Interviewer: The target is a protein-tyrosine-phosphatase from Demequina.

Target sequence: MTRLRNAFGWGRVFWKHRIMSRPRHALANVRDLADAAPGLVAGIAYRSDAPVAGDGPPEGLDVWPPATVVDLRAPGEKAAQHPLAVHARVVDVDILAAADLTGEAARSTLGSLDELYRLMIGPDTAPGVVRVVEEVAQDDAPVLFHCSAGKDRTGVSAALILRLLGVTRARVVADYTATAAHMPGVLTRMLSGAPASIGDTPLASVPKEVLDAPAHAIEAVLDAWDEHDGGVEGWYLAHGGDAATLAALRARLLA

Starting nanobody: QVQLVETGGGLVQPGGSLRLSCTASGFTSDDLGLNWVRQAPGKGLEWLSSIIPGLLFITYADSVKGRFTISRDNAKNTLYLQMNSLQPDDTAVYFCARYVRYSVDDTTIYWGQGTQVTVSS

All structures and binding effects here are computed rather than measured.

The first candidate carries binder mutations D30→E in CDR1 and F57→N in CDR2, numbered sequentially along the chain. How would you characterise the outcome?

Designer: Predicted binding is impaired. Neither this candidate nor the start settles into a reliable position on the target, so contacts cannot explain the difference. The start remains the baseline.

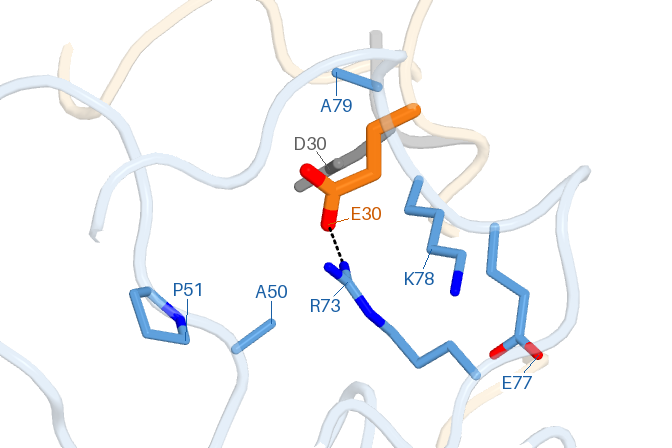
Binder D30→E near target R73, E77 and K78, with the old side chain gray, the new one orange and target residues blue. Dashes in these pictures mark polar contacts in a single prediction; the text goes by what most predictions agree on, which may be fewer bonds.

Interviewer: Does T28→V in CDR1, with F57→P, make the binder stick better?

Designer: No, it makes predicted binding worse. Proline may constrain CDR2 unfavorably, but the placement is still uncertain and neither mutation is tested alone.

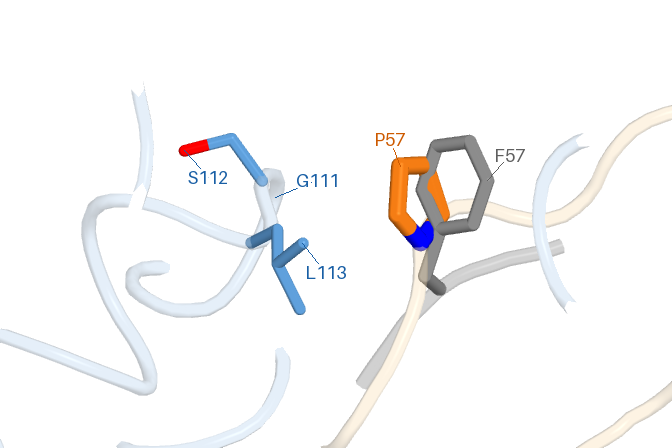
Binder F57→P near target G111, S112 and L113, with the old binder laid onto the new pose.

Interviewer: Up, down or flat: binding after S29→G in CDR1 and I109→L in CDR3?

Designer: Far up, in the prediction. The binder now takes a well-defined position, although G29 only grazes target K78 and A79, and L109 just brushes target P195 and S197. Such light contacts explain little. Glycine might let CDR1 adopt a better shape, but the credit belongs to the pair, and both enter the baseline.

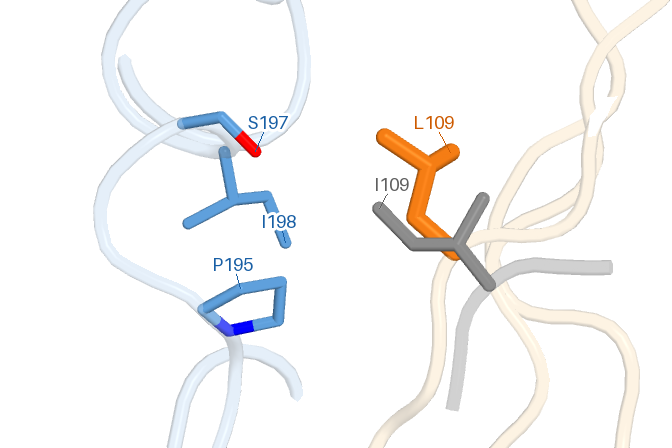
Binder I109→L beside target P195, S197 and I198.

Interviewer: Does V104→P in CDR3 make it a weaker binder?

Designer: Yes, it is predicted to be weaker. Valine rests against target H25, V52 and G54, while its backbone hydrogen-bonds to target A53 and S192. Proline touches V52 and A53 without those bonds, and the binder shifts. Its rigid ring and missing amide hydrogen probably suit this backbone pairing poorly.

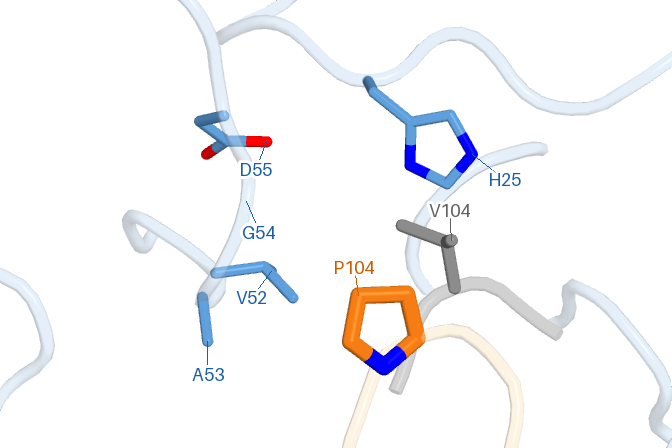
Binder V104→P among target H25, V52, A53 and G54.

Interviewer: What is the outcome of L55→R in CDR2?

Designer: Greatly impaired binding is predicted. Leucine lies against a hydrophobic patch formed by target M190, V206, V210 and L211. With arginine, the binder has no dependable placement, plausibly because burying a charge there is costly.

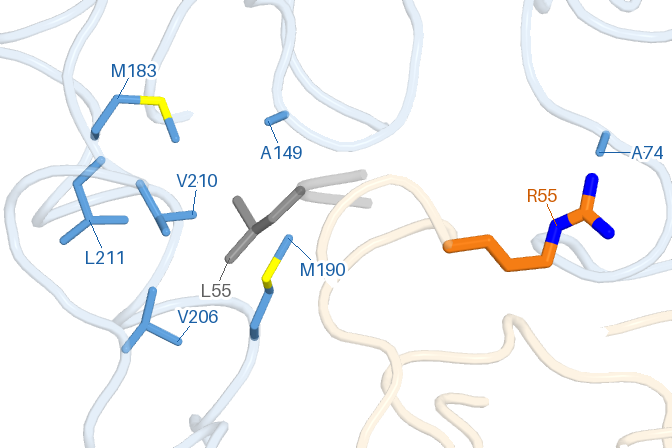
Binder L55→R, laid onto the earlier pose, near target M190, V206, V210 and L211.

Interviewer: Does D30→R tighten binding?

Designer: No, modelled binding gets worse. Aspartate forms a salt bridge with target R73 and a hydrogen bond to the backbone of target A79. Arginine loses both and, in a shifted pose, leans on target E77 and K78. Its positive charge sits close to R73, so attraction probably becomes repulsion.

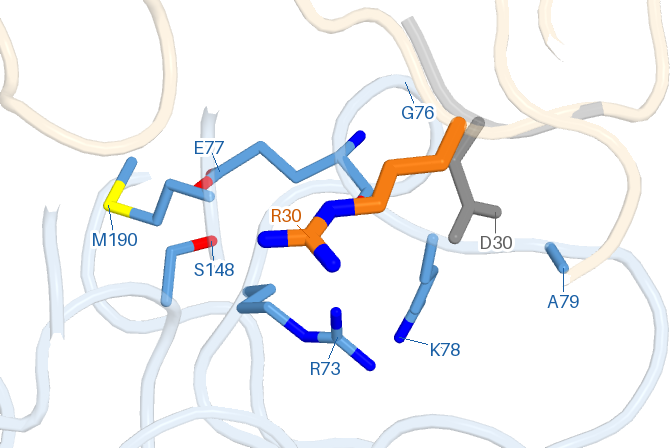
Binder D30→R near target R73, E77 and K78, with the old binder laid onto the new pose.

Interviewer: Up, down or flat after F57→T?

Designer: About flat, as computed. The binder moves, but threonine meets target P207 and V210 just as phenylalanine does, suggesting that the aromatic ring is dispensable. The baseline keeps F57.

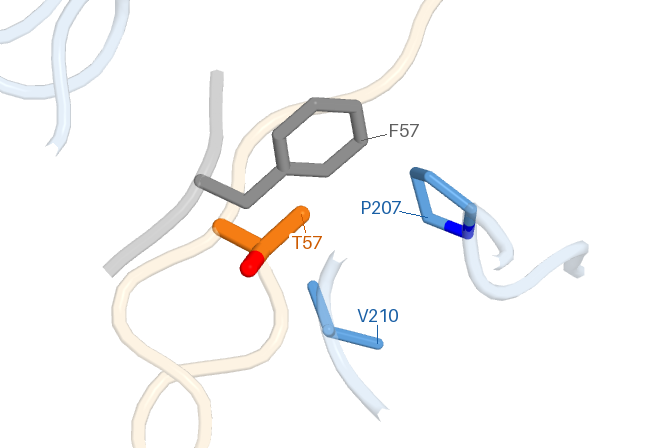
Binder F57→T beside target P207 and V210.

Interviewer: Do L56→V in CDR2 and L109→I weaken the binder?

Designer: Yes, weaker binding is expected. L56 reaches target L96, L116 and D152, whereas the shorter valine misses D152. I109 contacts target W15 and P195, and the shifted binder loses the hydrogen bond from its V104 to target S192. Poorer filling around position 56 may contribute, though either mutation could be responsible.

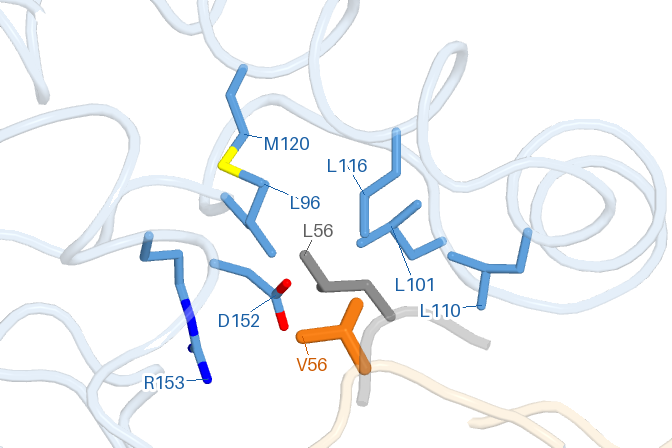
Binder L56→V among target L96, L116 and D152.

Interviewer: How would you characterise G29→Y?

Designer: It impairs predicted binding. Tyrosine presses against target K78 and A79, which glycine hardly reaches, but neighboring binder D30 loses its salt bridge to target R73. The added bulk seems to cost more nearby than it gains locally.

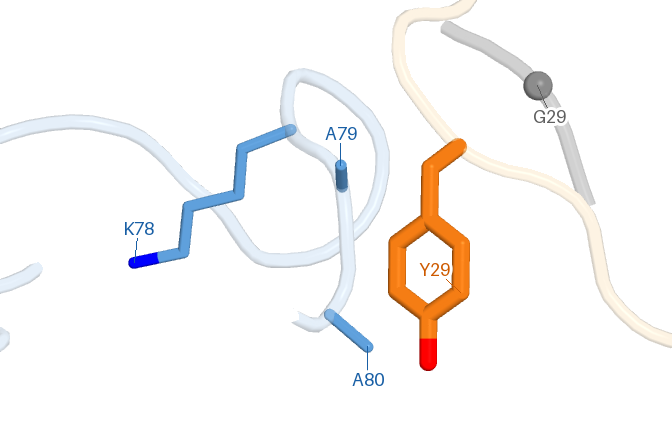
Binder G29→Y beside target K78, A79 and A80.

Interviewer: Does the binder stick better with D30→L and L109→Y?

Designer: No, the prediction is far worse. L30 touches target E77 and K78 but cannot reproduce aspartate's salt bridge or hydrogen bond. Y109 sits against target P195 and I198, making fuller contact than leucine, while the binder shifts. Losing the charge pair is a plausible cause, but the two effects cannot be separated.

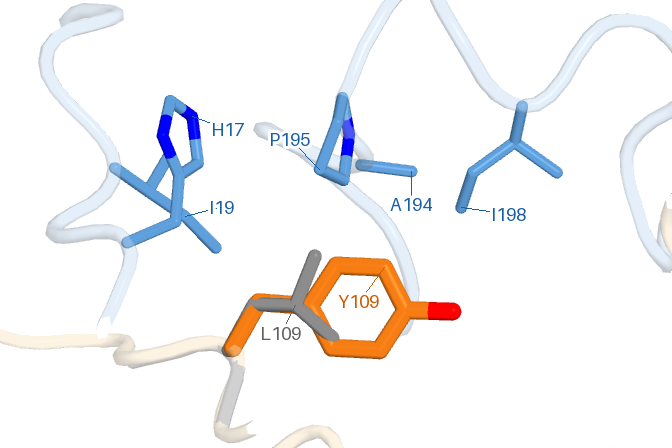
Binder L109→Y near target P195 and I198, with the old binder laid onto the new pose.

Interviewer: Up, down or flat for F57→V with T107→N in CDR3?

Designer: Roughly flat, by prediction. Valine retains the contacts with target P207 and V210. Asparagine preserves threonine's hydrogen bond to the target S192 backbone but gives up contact with target G193. Each replacement appears to do the essential job despite a shifted pose. Neither is carried forward.

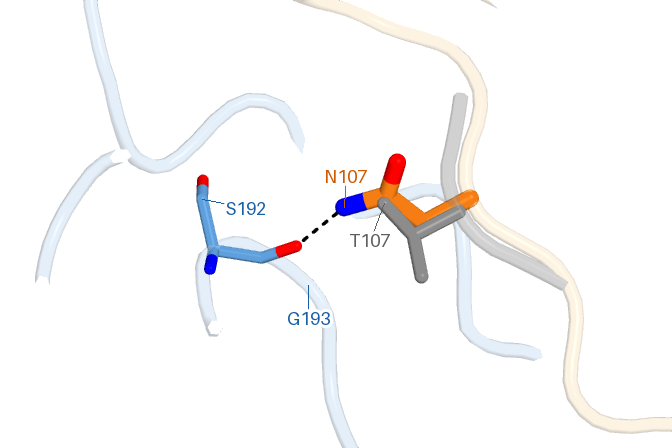
Binder T107→N near target S192 and G193, with the old binder laid onto the new pose.

Interviewer: Is the binder weaker with L56→D plus Y99→H in CDR3?

Designer: Yes, it is predicted to be much weaker. In the baseline, L56 nestles against target L96, L116 and D152, and Y99 against target I198. The candidate cannot be placed reliably. Aspartate among leucines and beside another acid looks unfavorable, although histidine may share the blame.

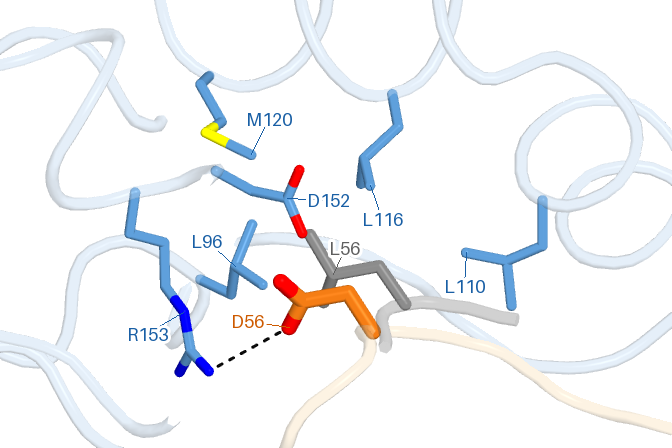
Binder L56→D among target L96, L116, D152 and R153.

Interviewer: What is the outcome of Y99→L?

Designer: Predicted binding improves. Leucine keeps tyrosine's contact with target I198 and also reaches target L203. A branched, nonpolar side chain apparently fits these aliphatic loop residues better than a ring bearing a hydroxyl. L99 joins the baseline.

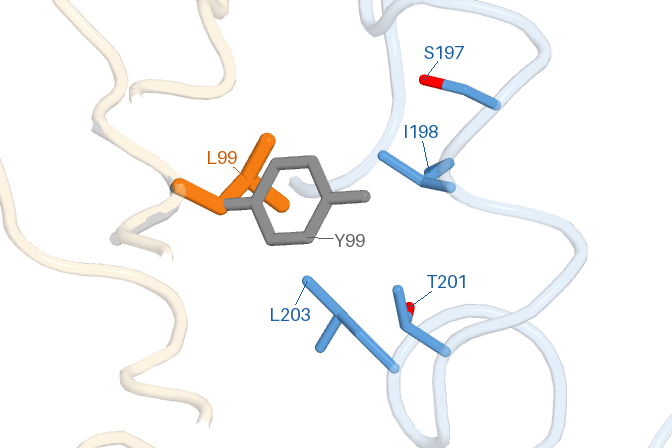
Binder Y99→L beside target I198, T201 and L203.

Interviewer: Does L55→D help it stick?

Designer: No, it worsens modelled binding. Leucine contacts target V206, V210 and L211, while aspartate finds no lasting partner and the binder moves. With both charges faring poorly here, the patch seems to want a nonpolar residue.

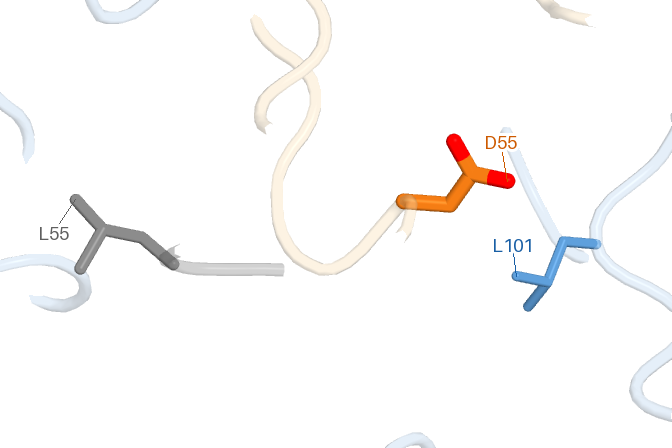
Binder L55→D with target L101, the old binder laid onto the new pose.

Interviewer: Up, down or flat after D31→V in CDR1 and L56→Y?

Designer: Up, in the prediction. V31 retains the backbone hydrogen bond to target E77 and now packs against that residue, perhaps also relieving repulsion between two acids. Y56 keeps target L96 and L116, trades D152 for L101 and R153, and hydrogen-bonds to R153. Its ring and hydroxyl plausibly suit this partly greasy, partly polar site.

The binder also shifts, gaining framework contacts with target I198 and D200 while losing contacts with target P202. Neither mutation can claim the gain alone, and both enter the baseline.

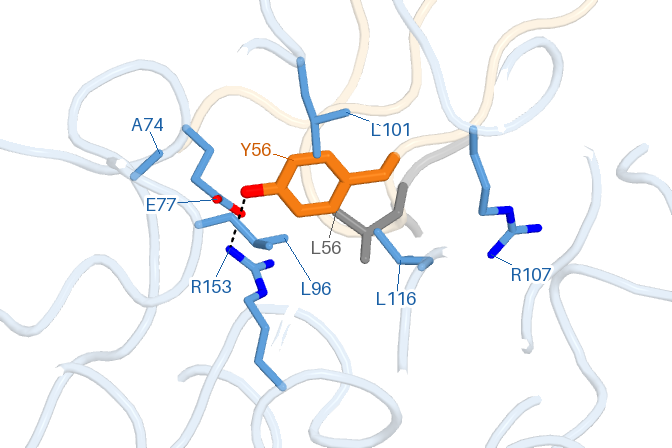
Binder L56→Y among target L96, L101, L116 and R153.

Interviewer: Does G29→W make it weaker?

Designer: Yes, far weaker as modelled. Like glycine, tryptophan only skims target K78 and A79, yet the binder moves and its L45 and W47 lose their backbone hydrogen bonds to target D200. As with tyrosine, bulk here seems to disturb contacts elsewhere.

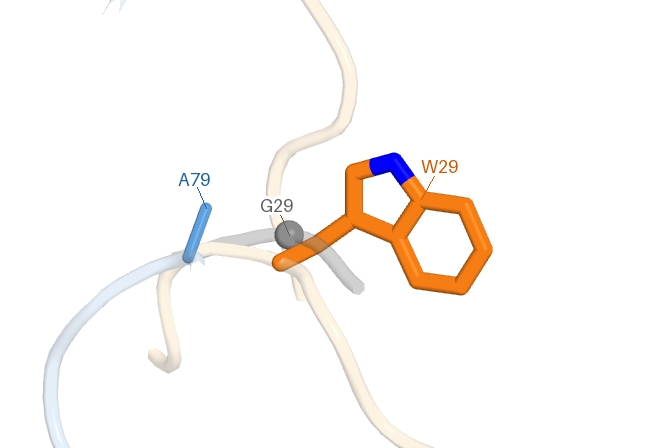
Binder G29→W beside target A79.

Interviewer: How would you characterise D30→L with R101→N in CDR3?

Designer: Predicted binding is severely impaired. Baseline D30 pairs with target R73, and R101 lies against target V52 and M190, despite the nearby positive charge of target R189. The candidate has no trustworthy placement. Any relief of that repulsion is presumably outweighed by lost interactions, though each mutation's share is unknown.

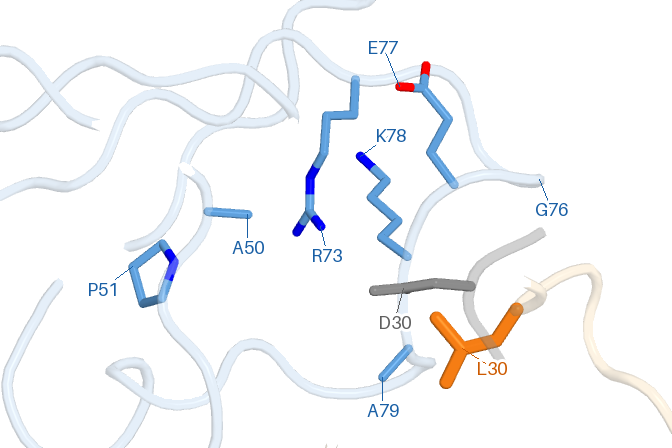
Binder D30→L near target R73, E77, K78 and A79.

Interviewer: Which design ranks best overall?

Designer: The one carrying S29→G, D31→V, L56→Y, Y99→L and I109→L. It is predicted to bind far better than the start, with a confidently modelled interface.

Its sequence: QVQLVETGGGLVQPGGSLRLSCTASGFTGDVLGLNWVRQAPGKGLEWLSSIIPGLYFITYADSVKGRFTISRDNAKNTLYLQMNSLQPDDTAVYFCARLVRYSVDDTTLYWGQGTQVTVSS

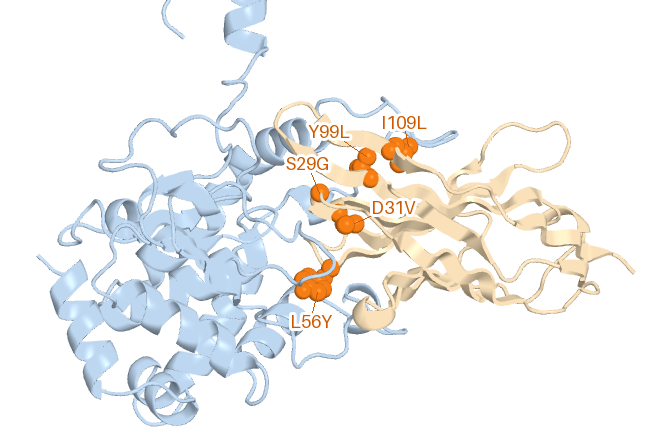
The final complex, with the target pale blue, the binder pale orange and side chains that differ from the start as orange spheres.

Interviewer: What does this target want from a binder?

Designer: In CDR1, the predictions favor glycine at 29 and aspartate at 30, facing target R73. They favor valine at 31 together with tyrosine at 56 in CDR2, which spans the target's leucines and R153. Leucine is preferred to charged residues at 55, although it is not among the final design's clear contacts. Position 57 tolerates phenylalanine, threonine or valine.

In CDR3, they favor leucine at 99 against target L203, with leucine at 109 beside target P195 and I198. Binder residues 104 to 107 supply hydrogen bonds to target A53 and S192, and binder D105 forms a salt bridge with target R24. Framework residues V37, L45, W47 and W111 cover the target loop around I198, though they and D105 are untested by mutation.

The predictions argue against bulk at 29, losing the acid at 30, charge at 55, proline at 104 and, less certainly, a shorter or acidic side chain at 56.